# Fitting a minibinder to a glycine cleavage system repressor

This site poses a problem of mixed chemistry: nonpolar side chains on the target's strands and one of its helices lie among charged and polar groups. A binder must cover the former while accommodating the latter. The target is the glycine cleavage system transcriptional repressor of Gammaproteobacteria, possibly just one domain of it, and the binder has 64 residues and three helices. All structures and binding effects here are computed; none is measured.

Target sequence: MNQSLVITAIGADRPGIVNELTEVLLNSGLNVEDSRMSVLGGEFAVMLLVTGNEDAINSVKQQTDKLATSLNLSLLCKETSSHDENQEHSAFTINVEGMDNPGIVHKLARYLSQHSINIVNMHTESKHAPHTGTPIFSVNMQVNIPAEQNIEQIEADFSVLCDEMNMDAEFKPAT

Starting binder: SIFIITPEQQSFFLLLLAGLKGKSEKEQDEIGAEMKEEYEKLFPEYSLEVYEEFFPFFKAILRN

Predicted complex (target, then binder):
């Protein structure tokens, strides 16, 4: 019987770390069905959906600390139900940049969830304004949007949100 | 027990992590309180236990 596990891995961003993690999982008898990741200015985070038989899943769960030490990562492993995403998607790039403030991430989370937009890759940068030293929120996201969604409305709603947040933003097809 | 972790929840947690990076513990707790409330609104059919595992995990890792 195939079971599913979500593995969240966080550590120092270094070349090949995702390949090393996925190679360990494959050698343990698991299949990587999906990956979502973020680069956070010197650190990276990846969320992997893996599947396998009960023995392979249980083996990885029991070895979490050993895997974390071996790869120099922090790991959180949770069993989950497998979710087939049979919906067609279109890929887009979303860029947001402006003066950092406390409400940005929850407003973005609300917007993305309201439109069923899922992050595939995210890249953030720590910046400061050259003259004032003001912290700058800067994020680039590669996202999937369900094909049945009204892209014109999604972009209009995003424009309203960015105006409310005083953010510069870009929303465009990935190709 | 089995938690349900959908792609929408994964996107939420990636944003939470990005929001916590580089913040003081006080700021992280303020962000965490807001995001917990938002999680409850966005995912009312899913267990809050998922949030309660991810948020402390992220704080512990980002504590430097």
């Amino acid at each position: 019987m195939n079971q599913s596990l979500v593995i969240t891995a966080i550590g120092a961003d270094r070349p090949g770390i995702v390949n090393e993690l996925t190679e360990v999982l494959l050698n343990s008898g698991l299949n990587v069905e999906d990956s979502r990741m973020s680069v956070l200015g010197g650190e990276f985070a990846v969320m992997l959906l893996v599947t396998g038989n009960e023995d392979a899943i249980n083996s990885v769960k029991q070895q979490t600390d050993k895997l974390a030490t071996s790869l120099n990562l922090s790991l959180l492993c949770k069993e989950t139900s497998s979710h087939d995403e049979n919906q067609e998607h279109s890929a887009f790039t979303i860029n947001v940049e402006g003066m950092d403030n406390p409400g940005i991430v929850h407003k973005l989370a609300r917007y993305l969830s309201q439109h069923s937009i899922n992050i595939v890759n995210m890249h953030t940068e720590s910046k400061h304004a050259p003259h004032t030293g003001t912290p700058i929120f800067s994020v680039n996201m590669q996202v999937n949007i369900p094909a049945e969604q009204n892209i014109e409305q999604i972009e209009a709603d995003f424009s309203v949100l960015c105006d409310e947040m005083n953010m510069d933003a870009e929303f465009k097809p990935a190709t | 027990s089995i938690f349900i972790i959908t792609p929408e929840q994964q996107s939420f947690f990636l944003l939470l992590l990005a929001g916590l990076k580089g913040k003081s513990e006080k700021e992280q707790d303020e962000i965490g309180a807001e995001m917990k409330e938002e999680y409850e609104k966005l995912f009312p059919e899913y267990s809050l236990e998922v949030y309660e595992e991810f948020f402390p995990f992220f704080k512990a890792i980002l504590r430097n």

Each trial is compared with the reference, the best design so far. Substitutions are always in the binder, and target residues are marked as such.

## The first helix and the target's two faces

Trial 1. Binder Leu14 packs on target Arg36, Met47 and Ile119, while Phe43 grazes target Ser113. What does Leu14Val/Phe43Arg do to predicted affinity?

Result: Lowers it sharply. Val14 touches only target Met122, and Arg43 finds no steady partner. Valine may be too short to reach the strands, though either substitution could be responsible.

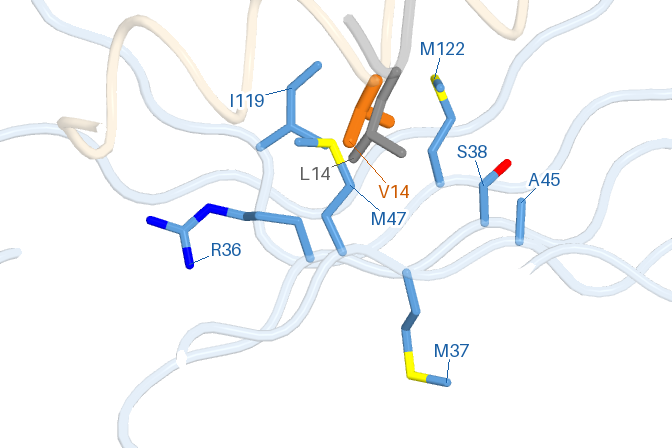
Leu14Val near target Arg36, Met47, Ile119 and Met122, with the old side chain gray, the new one orange and target residues blue. The close-ups each come from a single predicted structure, whose polar contacts are dashed; the text counts only contacts that most of the models share.

Trial 2. Binder Glu8 rests on target Asn118 and hydrogen-bonds to it through the backbone. Does Glu8Gln improve or worsen predicted binding?

Result: Improves it, and this becomes the reference. Gln8 adds hydrogen bonds to target Ser113, Asn118 and the Ile117 backbone. The likely reason is that an amide can donate hydrogen bonds, which a carboxylate cannot.

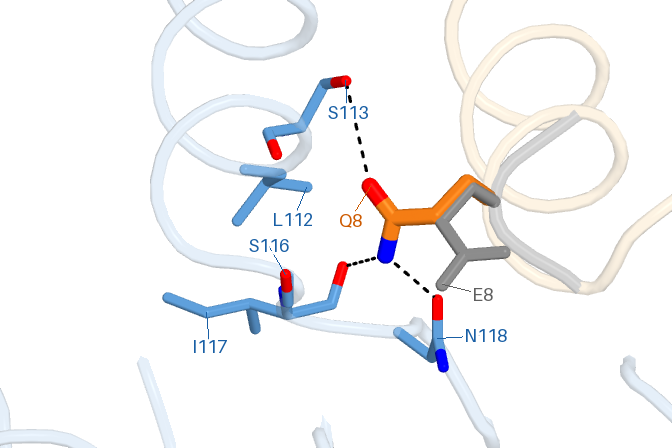
Glu8Gln beside target Ser113, Ser116, Ile117 and Asn118.

Trial 3. Binder Leu15 sits against target Leu108, Ala109 and Ile119. True or false: Leu15Ala is predicted to favor binding?

Result: False; it strongly disfavors it, and no reliable bound arrangement emerges. A lone methyl probably leaves this nonpolar patch unfilled.

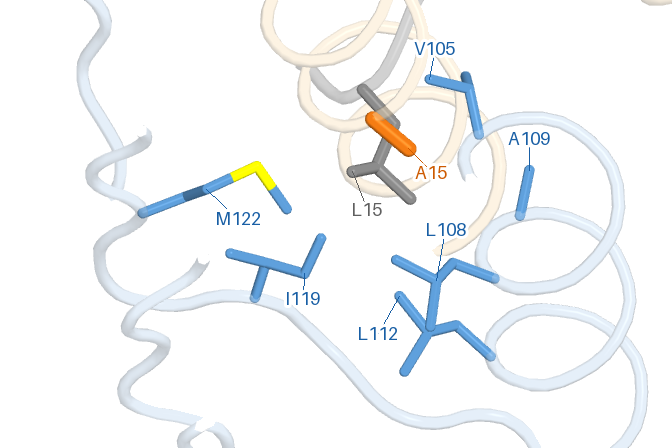
Leu15Ala facing target Leu108, Ala109 and Ile119.

## The flanking helices and loops

Trial 4. Binder Leu14 touches target Arg36 and Met47, and Leu42 touches target Arg110 and Ser113. Phe54 covers target Thr8, Met47 and Leu76, and Ile61 meets target Ile10 and Ser74. What is the computed verdict on Leu14Val/Leu42His/Phe54Trp/Ile61Trp?

Result: Strongly detrimental. Both tryptophans still pack on the strands, but His42 leaves target Arg110 and Val14 again reaches only target Met122. Lost packing may contribute, though no substitution is isolated.

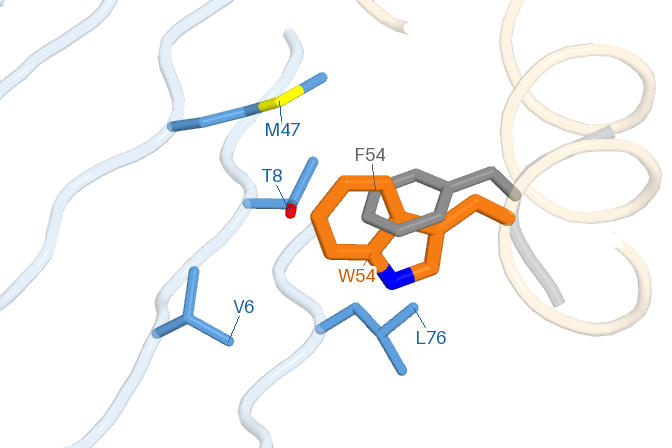
Phe54Trp over target Val6, Thr8, Met47 and Leu76.

Trial 5. Binder Lys23 forms a salt bridge with target Asp100. What does Lys23Arg do to predicted affinity?

Result: Leaves it about unchanged, so the reference stays. Arg23 keeps the bridge and also reaches target Pro102 and the Asn101 backbone. Either positive side chain seems adequate.

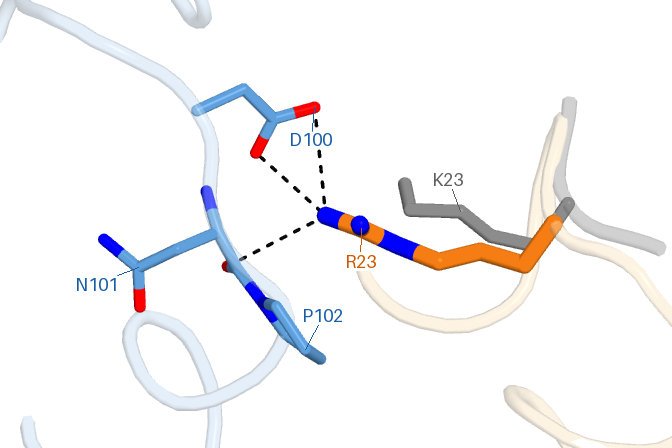
Lys23Arg by target Asp100, Asn101 and Pro102.

Trial 6. Binder Gln10 touches target Arg36 and Met47, Leu17 touches target Ile10 and Leu40, and Glu38 pairs with target Arg110. Phe57 spans target Thr8, Ile10 and Ser74 through Leu76. Does Gln10Glu/Leu17Val/Glu38Gln/Phe57Met improve or worsen predicted binding?

Result: Worsens it greatly, with no dependable placement. Losing a salt bridge, an aromatic ring and some aliphatic reach together may be too much.

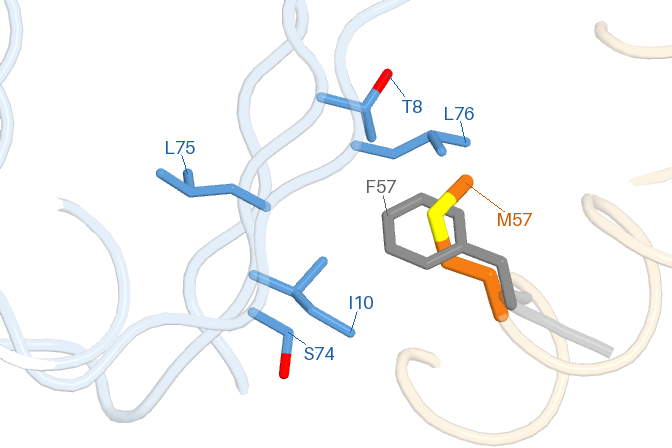
Phe57Met against target Thr8, Ile10, Ser74 and Leu76.

## The N-terminal loop and its neighbors

Trial 7. Binder Ile2 brushes target Ser81, and Leu15 packs on target Leu108, Ala109 and Ile119. True or false: Ile2Val/Leu15Asn is expected to favor binding?

Result: False; it heavily disfavors it, leaving the complex uncertain. A polar amide on the nonpolar patch is the likelier cause, given Leu15Ala.

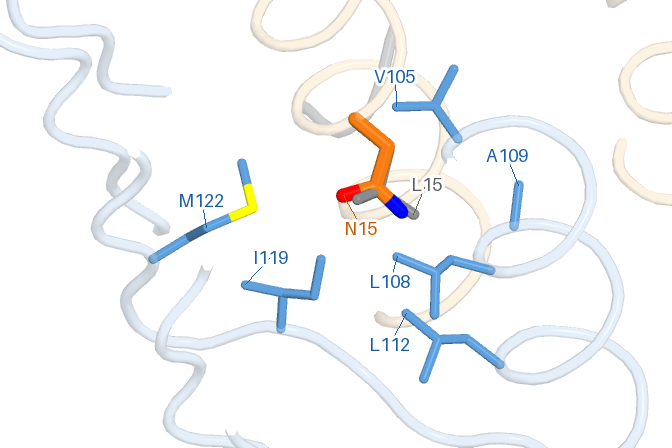
Leu15Asn, laid onto the earlier design's pose, near target Leu108, Ala109 and Ile119.

Trial 8. Binder Pro7 touches target His83 and Asn118, and Gln8 hydrogen-bonds to target Ser113, Ile117 and Asn118. Gln10 lies on target Arg36 and Met47, and Glu38 pairs with target Arg110. What is the computed verdict on Pro7Leu/Gln8Asn/Gln10Tyr/Glu38Asn?

Result: Very detrimental, and no binding mode is convincing. Asparagine may be too short at position 8 and cannot form a salt bridge at 38, but the effects are inseparable.

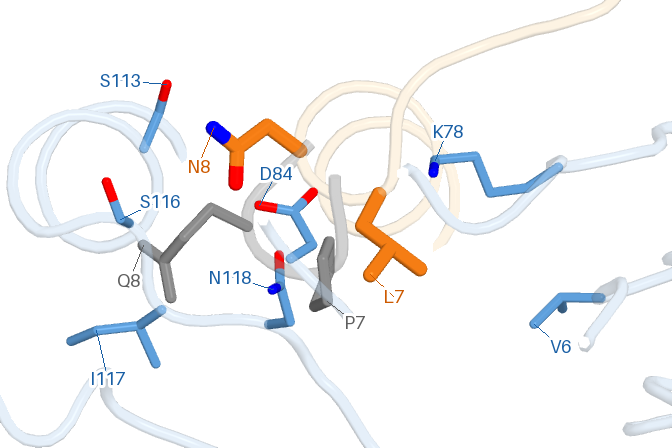
Gln8Asn and Pro7Leu around target Ser113, Ile117 and Asn118.

Trial 9. Binder Phe3 contacts target Lys78 and Thr80, Pro7 target His83 and Asn118, and Gln10 target Arg36 and Met47. Leu62 skims target Glu43. What does Phe3Leu/Pro7Val/Gln10Tyr/Leu62Trp do to predicted affinity?

Result: Lowers it steeply. Tyr10 adds target Val6 and Leu49, and Trp62 adds target Leu40, while Gln8 loses target Ser113 and Lys21 its salt bridge. These mixed changes do not clearly explain the drop.

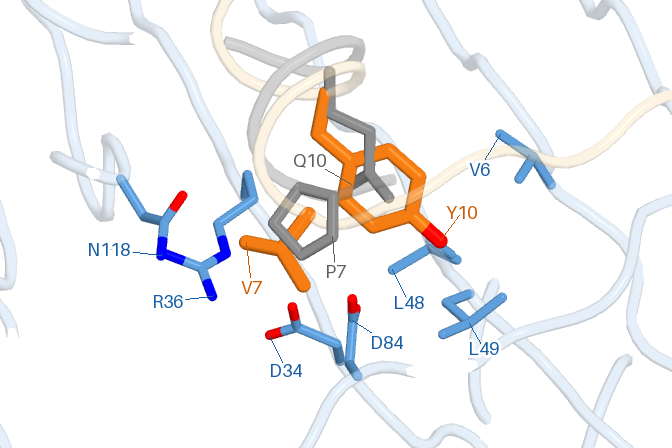
Gln10Tyr and Pro7Val near target Val6, Arg36, Leu49 and Asn118.

Trial 10. Binder Phe3 packs on target Lys78, and Ile31 lightly touches target Pro102 and Val105. Does Phe3Leu/Ile31Gly improve or worsen predicted binding?

Result: Worsens it severely, with no trustworthy docking. Leu3 retains its contacts in the previous trial, so glycine may be destabilizing the second helix, although neither is tested alone.

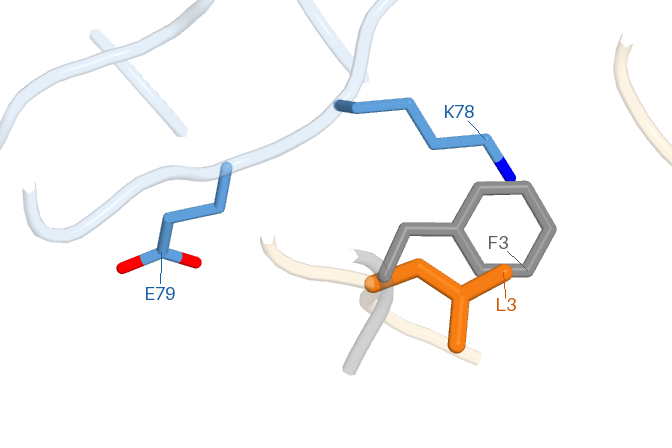
Phe3Leu beside target Lys78 and Glu79.

## The strand face and its rim

Trial 11. Binder Phe3 lies on target Lys78, and Leu42 on target Arg110 and Ser113. Phe57 spans target Thr8, Ile10 and Ser74 through Leu76, while Ile61 meets target Ile10 and Ser74. True or false: Phe3Arg/Leu42Met/Phe57Ile/Ile61Asn is predicted to favor binding?

Result: False; it disfavors it. Arg3 pairs with target Asp84 and Asn61 hydrogen-bonds to target Ser74, but Ile57 keeps only target Leu76. Losing the ring's broad coverage may outweigh those gains.

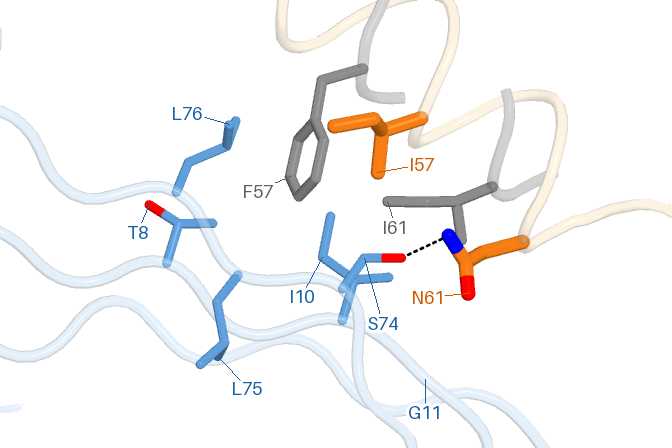
Phe57Ile and Ile61Asn over target Thr8, Ile10, Ser74 and Leu76.

Trial 12. Binder Lys21 packs on target Leu40, hydrogen-bonds to its backbone and pairs with target Glu43. What is the computed verdict on Lys21Val?

Result: Roughly neutral, and the reference stands. Val21 keeps only the packing, which suggests the polar links contribute little overall.

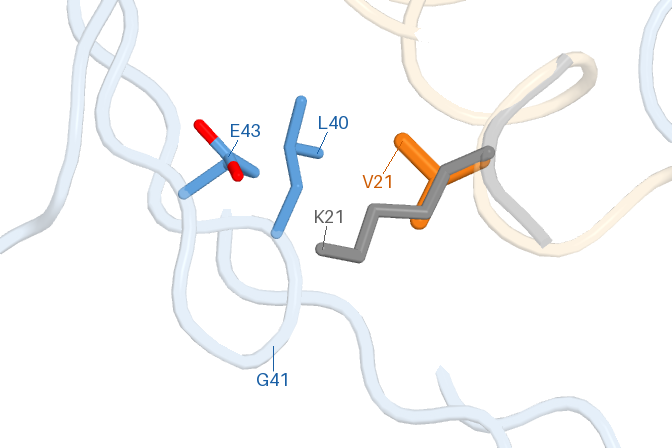
Lys21Val next to target Leu40, Gly41 and Glu43.

Trial 13. Binder Lys23 pairs with target Asp100, and Ile61 rests on target Ile10 and Ser74. What does Lys23Arg/Ile61Asn do to predicted affinity?

Result: Raises it, and both substitutions enter the reference. Asn61 keeps the packing and hydrogen-bonds to target Ser74, while Arg23 retains the bridge. Since Lys23Arg alone looks neutral, Asn61 probably supplies the gain, one that its companions may mask in trial 11.

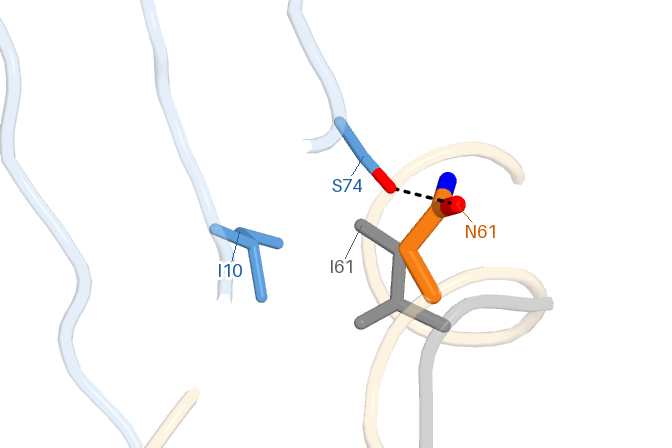
Ile61Asn against target Ile10 and Ser74.

Trial 14. Binder Phe3 contacts target Lys78, Thr80 and Ser81, and Leu14 touches target Arg36, Met37 and Ile119. Glu45 has no steady partner, and Phe54 covers target Met47 and Leu76. Does Phe3Asn/Leu14Trp/Glu45Gly/Phe54Tyr improve or worsen predicted binding?

Result: Improves it, and all four carry forward. Trp14 extends to target Ser38, Ala45, Val46, Met47 and Met122. Tyr54 hydrogen-bonds to target Thr8 and Asn3 to target Lys78, while Gly45 remains unengaged. Fuller packing and new polar links plausibly help, but the credit belongs to the set.

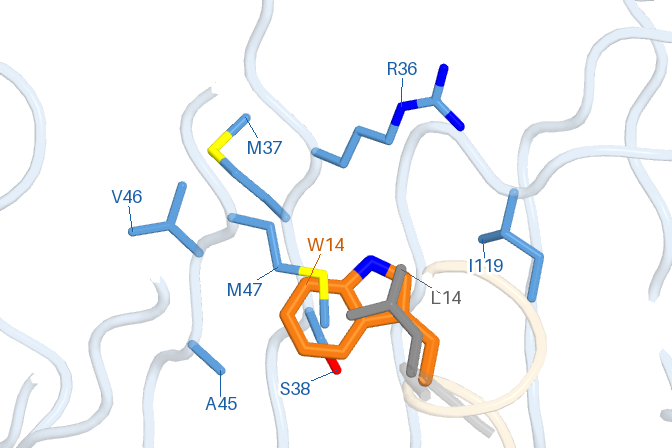
Leu14Trp among target Arg36, Ser38, Ala45, Met47 and Ile119.

## The loops and the target's helix

Trial 15. Binder Ile4 packs along target Glu79 through Ser81, and Glu38 touches target His106 and pairs with target Arg110. True or false: Ile4Lys/Glu38Met is expected to favor binding?

Result: False; it strongly disfavors it, and the binder's position becomes doubtful. Methionine cannot keep the salt bridge, though disturbed loop packing could also matter.

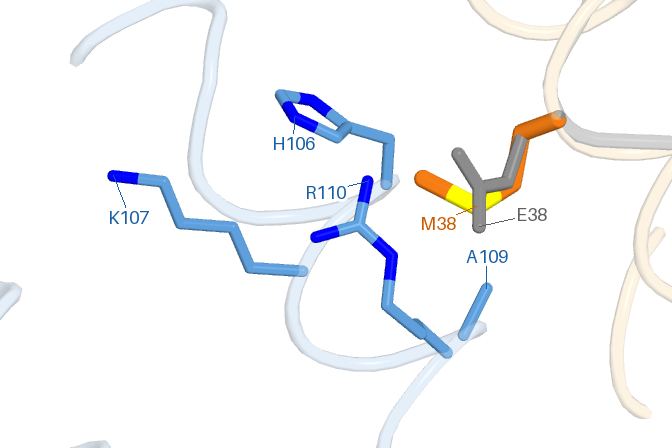
Glu38Met, laid onto the earlier design's pose, near target His106 and Arg110.

Trial 16. Binder Lys21 contacts target Leu40 and Glu43, while Glu34 barely reaches target Gly103 and His106. What is the computed verdict on Lys21Glu/Glu34Pro?

Result: Highly detrimental, with no credible complex. Valine is tolerated at 21, so simple loss of charge is an unlikely cause. Repulsion from target Glu43 or a proline-disrupted helix could be responsible.

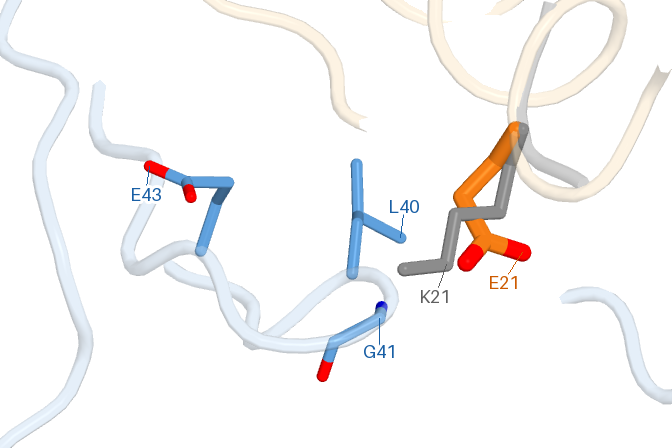
Lys21Glu facing target Leu40, Gly41 and Glu43.

Trial 17. Binder Pro7 grazes target Arg36 and Asn118, and Leu15 nestles against target Leu108, Ala109, Leu112 and Ile119. What does Pro7Tyr/Leu15Ile do to predicted affinity?

Result: Lowers it greatly, and no clear placement emerges. Isoleucine branches closer to the backbone and may fit poorly, but Tyr7 could equally be at fault.

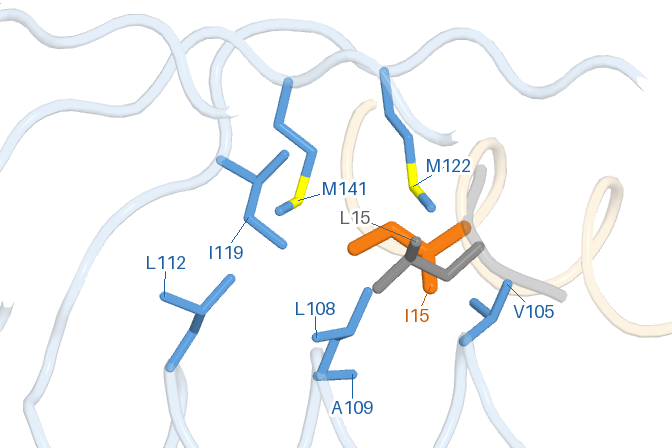
Pro7Tyr's partner substitution, Leu15Ile, near target Leu108, Ala109, Leu112 and Ile119.

## The whole interface

The best design comes from trial 14 and carries Phe3Asn/Glu8Gln/Leu14Trp/Lys23Arg/Glu45Gly/Phe54Tyr/Ile61Asn. Its interface is modelled with confidence, and its predicted binding is far better than the starting binder's.

Final binder: SINIITPQQQSFFWLLLAGLKGRSEKEQDEIGAEMKEEYEKLFPGYSLEVYEEYFPFFKANLRN

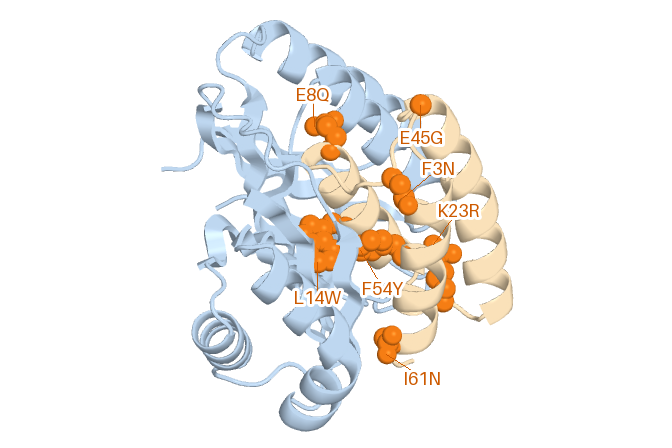
The final complex, with the target pale blue, the binder pale orange and side chains that differ from the start as orange spheres.

The predictions favor a nonpolar center bordered by hydrogen bonds. The clearest evidence supports binder Leu15 on target Leu108, Ala109 and Ile119, and a neutral amide, Gln8, beside target Ile117 and Asn118. Asn61 appears to suit target Ser74, and either lysine or arginine at binder position 23 serves target Asp100.

With less certainty, because they change only in groups, the predictions favor a large ring at binder position 14 between target Met47 and Ile119, aromatic Tyr54 and Phe57 over the strands, and acidic Glu38 opposite target Arg110.

They argue against shrinking binder Leu15. More tentatively, they discourage other replacements there, valine at 14, replacing Pro7, an acid at 21, and glycine or proline within the second helix.